Interviewer: What is the target?

Designer: A DUF1844 domain-containing protein from Planctomycetes bacterium Pla133. The site is a mostly helical surface mixing hydrophobic and charged side chains. Every structure and binding effect here is computed rather than measured.

Interviewer: The binder is a nanobody, and both chains are numbered sequentially.

Target: MLPGGDFKLFLTRLGYQAMLSLGLIENPATGKARREESQARMVLQDLRMLAHKTEGNLDIDEMEALTNLVRDLERHLGEDE

Starting binder: EVQLVESGGGLVQPGGSLRLSCAASGFNLIYYRMSWVRQAPGKGLEWVSYILPLVNITNYADSVKGRFTISRDNSKNTLYLQMNSLRAEDTASYYCARSYLLSPRYDVWGQGTLVTVSS

Here is the predicted structure of the unmutated complex.
């Protein structure tokens, strides 16, 4: 009974790539958090491509998860100026 | 229809323990950052702890480290806060709250459960 199962799981993994790239959690290999904006922008680019390719094919839960992830990542990268 | 309902609050003596529960409905809590936030009488909100989606990465406010443990039971869609070695300054209403992984804000709140630590 899990809404948005495999797709939301995939989005969460992309979200963790963004968190690492934004320095919001520690890199397990170094034990340190480091912001690498170019890598975070690549995740944003991937999410935007995914939004385009899945248009009209997501349920409400999946669409909300993707929309919020894009918006929040844009905010962290200053693209909501 | 998205809802969080806390329970388990009450009166406890200093040094005692309590376990708070937060039952989630209308969504699967494993996909969200889940947090405990408290409000002592006459004070503002104080973040207590969070657990990240999918993994058991947790974090705690310095004031509760080593005494409180956040956890979840995915089969019951329930978040927990185990509170040990309670002190008078832990007296507060405790809220569970949901947020998206990268969001600075909570979008769903429970009603709160009151914890009173008093001799």
């Amino acid at each position: 009974m899990l809404p948005g199962g495999d797709f939301k799981l995939f989005l969460t993994r992309l979200g963790y790539q963004a968190m690492l790239s934004l320095g919001l959690i520690e890199n397990p290999a170094t034990g340190k958090a480091r912001r690498e904006e170019s890598q975070a922008r690549m995740v944003l680019q991937d999410l935007r491509m995914l939004a385009h390719k899945t248009e009209g094919n997501l349920d409400i839960d999946e669409m909300e998860a993707l929309t919020n992830l894009v918006r929040d990542l844009e905010r962290h990268l200053g693209e909501d100026e | 229809e998205v809802q969080l309902v806390e329970s388990g609050g009450g009166l406890v003596q200093p040094g005692g323990s309590l376990r708070l529960s937060c039952a989630a409905s209308g969504f699967n809590l494993i996909y969200y950052r889940m947090s405990w936030v408290r409000q002592a009488p006459g004070k503002g909100l104080e973040w207590v702890s969070y657990i990240l989606p999918l993994v058991n990465i947790t974090n705690y406010a310095d004031s509760v480290k080593g005494r409180f443990t956040i956890s979840r039971d995915n089969s019951k869609n329930t978040l927990y806060l185990q509170m040990n070695s309670l002190r008078a300054e832990d007296t507060a209403s405790y809220y569970c709250a949901r947020s998206y992984l990268l969001s600075p804000r909570y979008d769903v709140w429970g009603q709160g459960t009151l914890v009173t630590v008093s001799s």

Does Tyr31→Phe + Tyr100→Phe + Leu102→Ile in the binder leave affinity intact?

Designer: No, predicted affinity drops. Originally, Tyr31 rests on the target's Lys8 and Leu9, Tyr100 on Asn68, and Leu102 on Met19, Leu69 and Leu73. The variant has no reliable pose, so either the lost hydroxyls or the altered branching could be responsible.

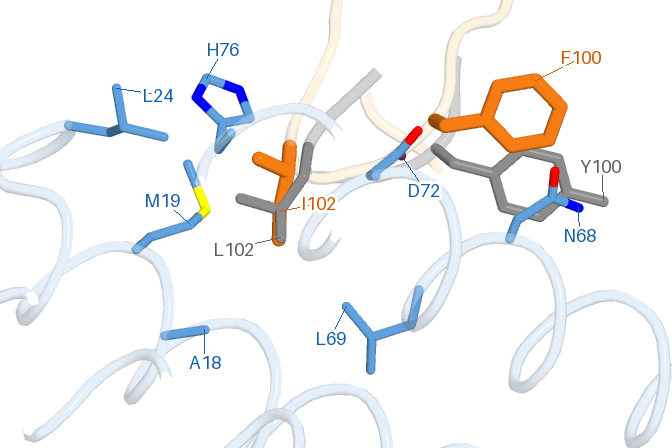
Leu102→Ile and Tyr100→Phe near target Met19, Asn68 and Leu69, with old side chains gray, new ones orange and target residues blue. In every panel, a dashed line is a polar contact in that particular model; the discussion ignores those that don't recur across predictions.

Interviewer: Does Asn28→Asp + Leu54→Glu enhance binding?

Designer: Yes, it enhances predicted binding and becomes the best design so far. Leu54 lies against the target's Leu9 and Thr12; Glu54 touches Leu2 and Leu9 and forms a salt bridge with Arg13. Position 28 makes no lasting contact either way. The charge pairing may help, but neither mutation is tried alone.

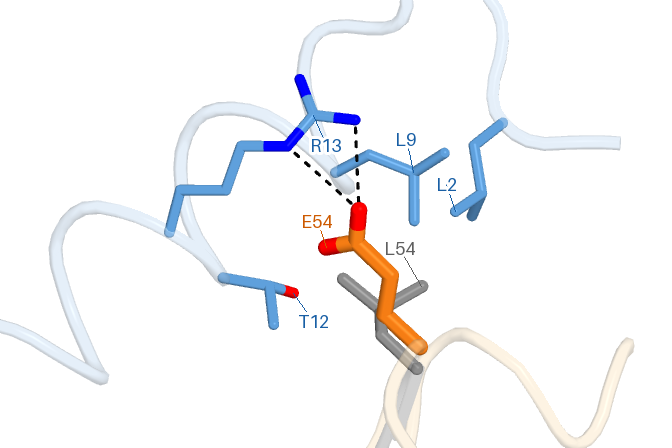
Leu54→Glu beside target Leu2, Leu9, Thr12 and Arg13.

Interviewer: Would Pro104→Thr tighten or loosen the grip?

Designer: Neither, the prediction suggests, so it is not kept. Pro104 only grazes the target's Asp72 and Arg75, and threonine finds no stable partner.

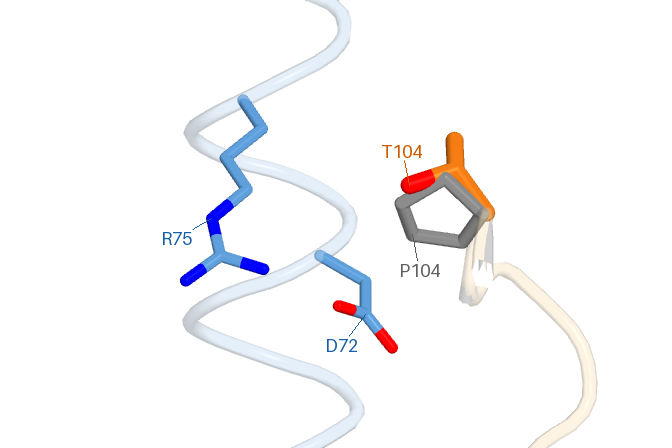
Pro104→Thr near target Asp72 and Arg75.

Interviewer: Following Tyr31→Glu, how does the binder compare with the best design so far?

Designer: It is predicted to bind comparably and is set aside. Tyr31 hydrogen-bonds to the target's Asp6 and lies against Lys8 and Leu9. Glu31 trades that for a salt bridge with Lys8, while the binder's Glu54 leaves Arg13 for Thr12. Gains and losses may cancel.

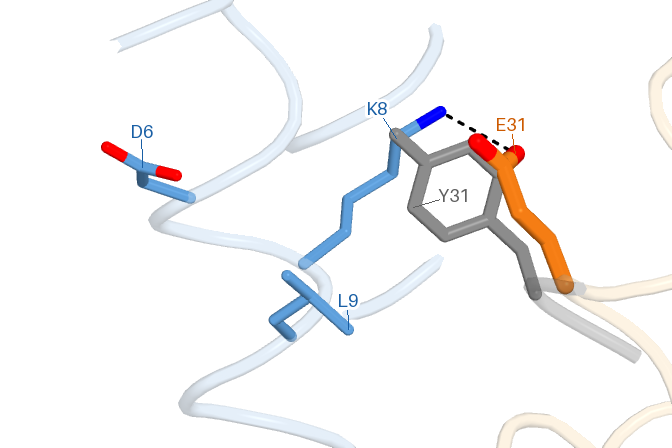
Tyr31→Glu beside target Asp6, Lys8 and Leu9.

Interviewer: Is binding enhanced by Tyr31→Glu + Val55→Thr + Pro104→Thr?

Designer: Yes, predicted binding is enhanced, and all three carry forward. Thr55 keeps valine's contact with the target's Tyr16 and adds a hydrogen bond, having a similar shape plus a hydroxyl. Glu31 again pairs with Lys8, Glu54 again loses Arg13, and Thr104 has no regular partner. The other two mutations are neutral alone, which points toward Thr55, though the combination may matter.

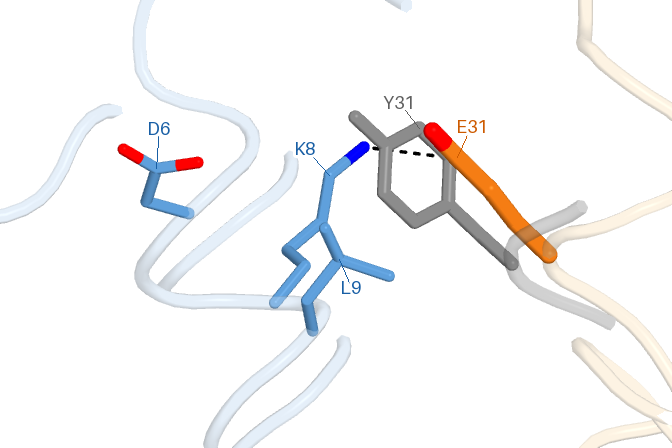
Tyr31→Glu with target Asp6, Lys8 and Leu9.

Interviewer: Is Leu101→Phe + Leu102→Val likely to strengthen binding?

Designer: No, it probably weakens it greatly. Leu101 sits against the target's Gly15, Tyr16 and Met19, with Leu102 on the neighboring hydrophobic patch. No dependable pose emerges for the variant. Phenylalanine may crowd one spot, or valine underfill the other.

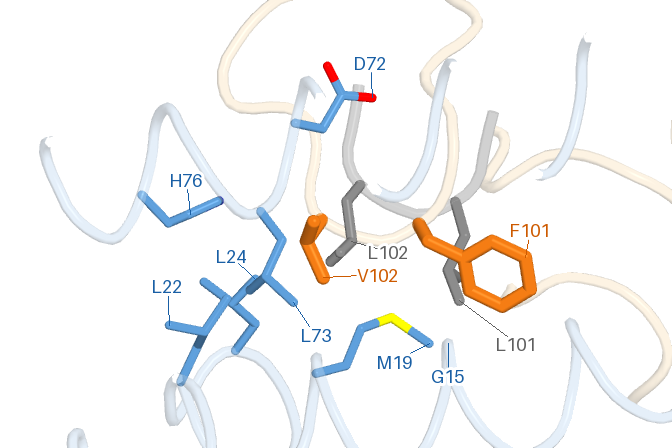
Leu101→Phe and Leu102→Val near target Gly15, Met19 and Leu73.

Interviewer: Does Ile57→Pro leave affinity intact?

Designer: No, predicted affinity drops sharply. Ile57 just brushes the target's Tyr16 and proline makes fuller contact, so the contacts don't explain the loss. Proline restricts the backbone and lacks an amide hydrogen, which may disturb the binder's CDR2 loop.

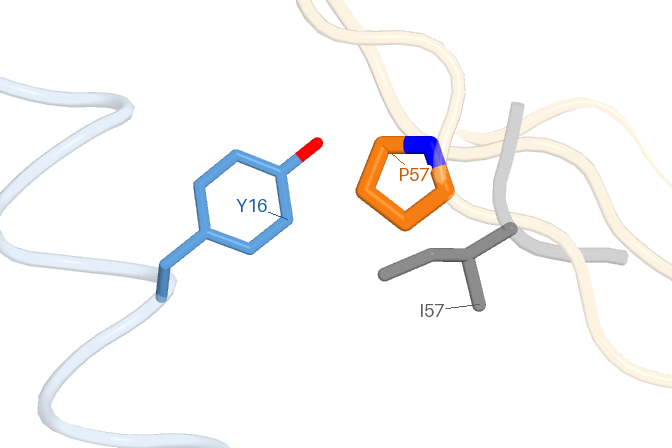
Ile57→Pro beside target Tyr16.

Interviewer: Does Ser103→His enhance binding?

Designer: Yes, it enhances modelled binding and gives a new best design so far. The backbone hydrogen bond from position 103 moves from the target's Asp72 to His76. The binder's Leu102 swaps its own bond to His76 for packing against it, and Thr104 now hydrogen-bonds to Asp72, while Leu52 loses Met19. Histidine seems to help by reseating the CDR3 loop.

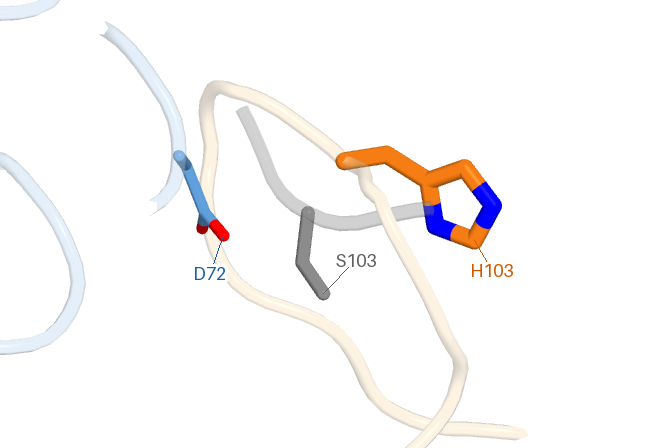
Ser103→His near target Asp72.

Interviewer: Would Glu31→Asp + His103→Ser tighten or loosen the grip?

Designer: Loosen it greatly, by prediction. Asp31 retains the salt bridge with the target's Lys8. Ser103 returns its backbone bond to Asp72, and the binder loses both Thr104's bond to Asp72 and Leu102's packing on His76. Undoing the previous gain plausibly hurts, but the shorter acid may contribute too.

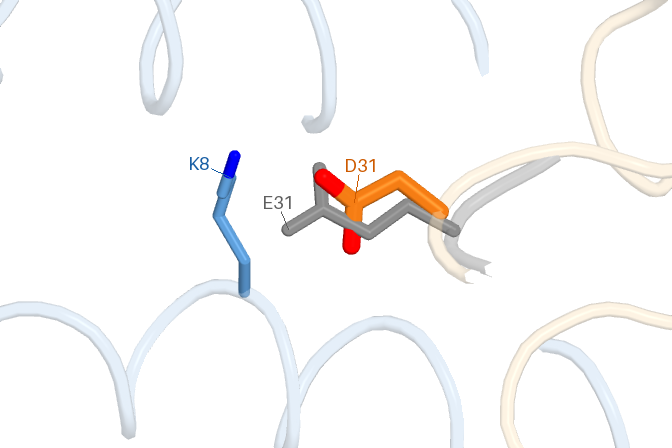
Glu31→Asp beside target Lys8.

Interviewer: Following Tyr50→Arg + Leu52→Ile + Arg105→Trp, how does the binder compare?

Designer: It is predicted to bind far worse than the best design so far. Beforehand, Tyr50 skims the target's Leu24, Leu52 rests on Tyr16, and Arg105 sits near the like-charged Arg71. Removing that repulsion could help in principle, but the variant cannot be placed with confidence and the cause stays unclear.

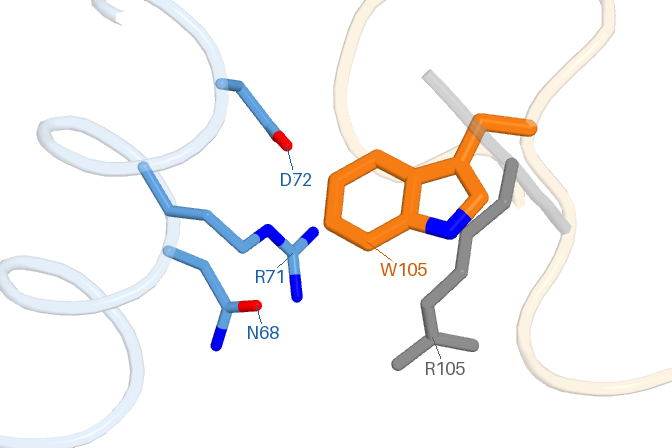
Arg105→Trp near target Asn68, Arg71 and Asp72, with the variant laid onto the earlier design's pose.

Interviewer: Is binding enhanced by Glu54→Thr + Leu102→Gly + His103→Arg?

Designer: No, predicted binding is much diminished, and the pose is uncertain. Glu54 normally touches the target's Leu9 and Thr12, and His103 bonds to His76. Glycine removes the whole side chain that covers Met19, Leu69 and Leu73, making it a likely culprit, though it is not isolated.

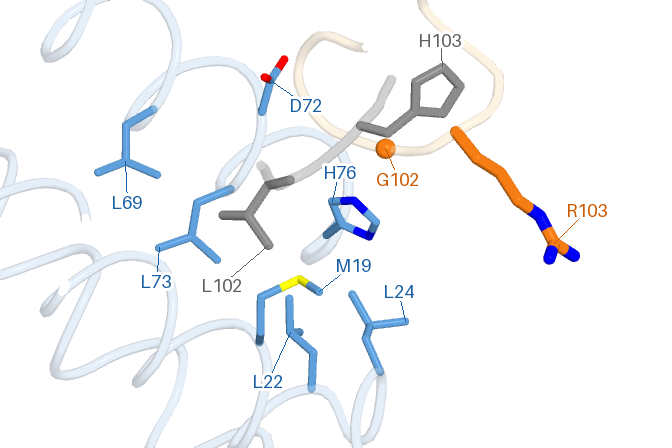
Leu102→Gly and His103→Arg near target Met19, Leu69, Leu73 and His76, overlaid on the earlier design's pose.

Interviewer: Is Leu101→Phe + Thr104→Pro likely to strengthen binding?

Designer: No, it is expected to weaken it severely, with no convincing pose. The ring may again be too bulky against the target's Gly15 and Tyr16. Proline also lacks the hydroxyl of Thr104, which now bonds to Asp72, so this step need not mirror the earlier neutral swap.

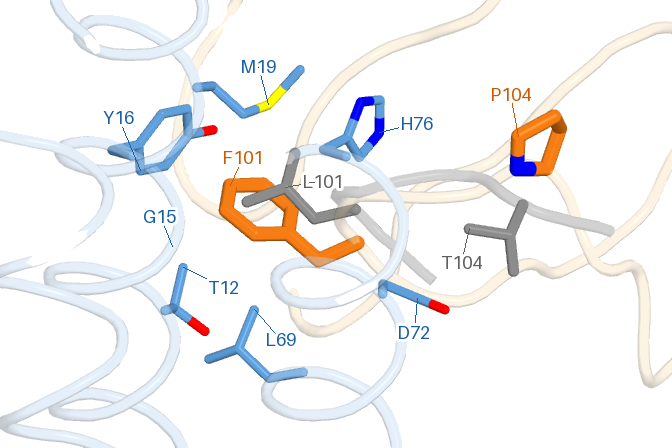
Leu101→Phe and Thr104→Pro near target Gly15, Tyr16, Met19 and Asp72.

Interviewer: Does Arg33→His + Leu101→Arg + Leu102→Tyr leave affinity intact?

Designer: No, computed affinity plunges, and no trustworthy pose remains. Arg33 has only a glancing contact with the target's Met19, whereas both leucines press on it. A charge and a large polar ring probably suit that nonpolar surface poorly.

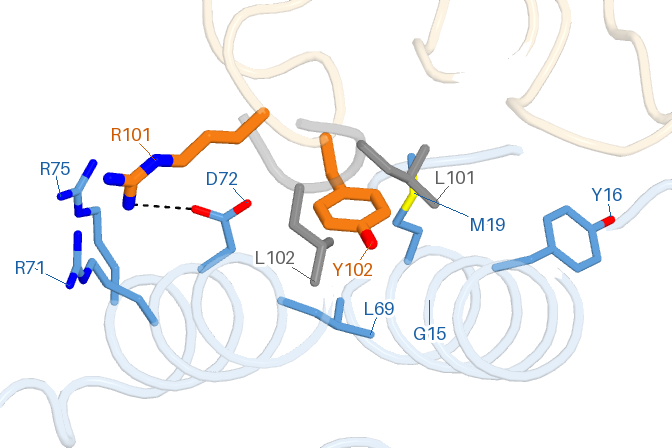
Leu101→Arg and Leu102→Tyr near target Tyr16, Met19 and Leu69.

Interviewer: Does Leu101→Lys enhance binding?

Designer: No, it strongly reduces predicted binding and leaves the pose unresolved. This step isolates position 101. Lysine would bring a charge to where leucine covers the target's Gly15, Tyr16 and Met19, and burying it there is presumably costly.

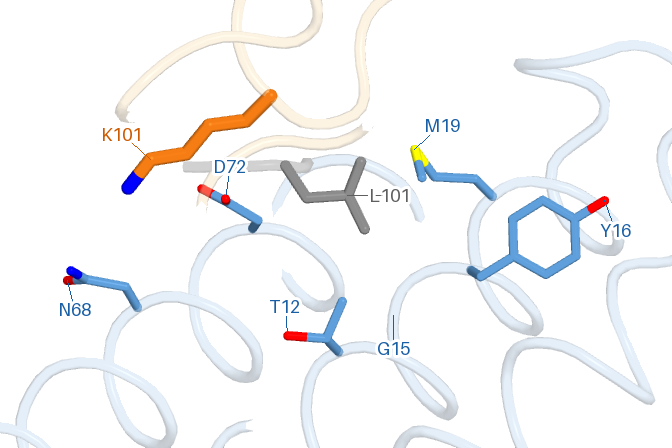
Leu101→Lys near target Gly15, Tyr16 and Met19.

Interviewer: Would Ile57→Val + Tyr100→Ser + Leu101→Ile tighten or loosen the grip?

Designer: Loosen it considerably, according to the prediction. Val57 still grazes the target's Tyr16, and Ile101 touches the same residues as leucine. Ser100 exchanges tyrosine's packing on Asn68 for a hydrogen bond to Asp72, while the binder's His103 loses its bond to His76. The missing ring or the shifted loop may outweigh the new bond.

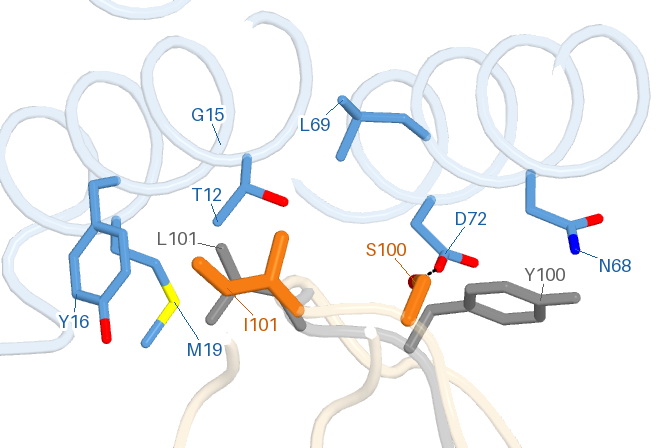
Leu101→Ile and Tyr100→Ser near target Tyr16, Met19, Asn68 and Asp72.

Interviewer: Following Ile57→Trp + Arg105→Trp, how does the binder compare?

Designer: It is predicted to bind much worse. Trp57 reaches the target's Ile25 and Glu26 instead of Tyr16, and Trp105 lies against Arg75, replacing the charge near Arg71. Both changes look helpful, so the contacts leave this loss unexplained.

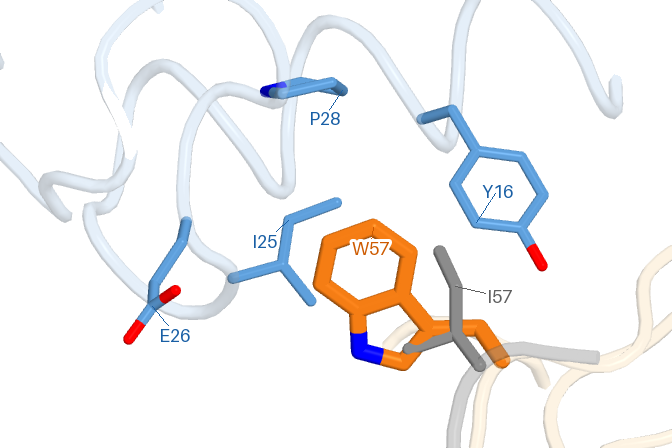
Ile57→Trp near target Tyr16, Ile25 and Glu26.

Interviewer: Which design is best overall?

Designer: The one carrying Asn28→Asp + Tyr31→Glu + Leu54→Glu + Val55→Thr + Ser103→His + Pro104→Thr. It is predicted to bind far better than the start, with moderate confidence in its interface.

Final binder: EVQLVESGGGLVQPGGSLRLSCAASGFDLIEYRMSWVRQAPGKGLEWVSYILPETNITNYADSVKGRFTISRDNSKNTLYLQMNSLRAEDTASYYCARSYLLHTRYDVWGQGTLVTVSS

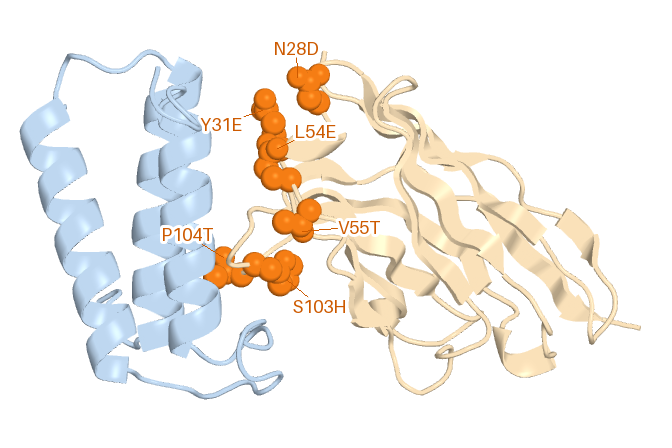
The final complex, with the target pale blue, the binder pale orange and side chains that differ from the start as orange spheres.

Interviewer: What does this target want from a binder?

Designer: The predictions favor leucines at binder positions 101 and 102, covering the target's Gly15, Tyr16, Met19, Leu69 and Leu73. Every variant changing either fares worse, though only Leu101→Lys is tried alone. Beside them, they favor Tyr100 against Asn68, and histidine at 103, which appears to set its backbone against His76 and Thr104 against Asp72.

In CDR2, the favored design surrounds the target's Tyr16 with Leu52, the Pro53 backbone and a small hydrogen-bonding side chain, Thr55. Glutamates fit at 54, by Leu9 and Thr12, and at 31, opposite Lys8, although that salt bridge alone brings no predicted gain.

The predictions argue against charge at 101 and proline at 57 and, less directly, against resizing either central leucine or placing tryptophan at 105.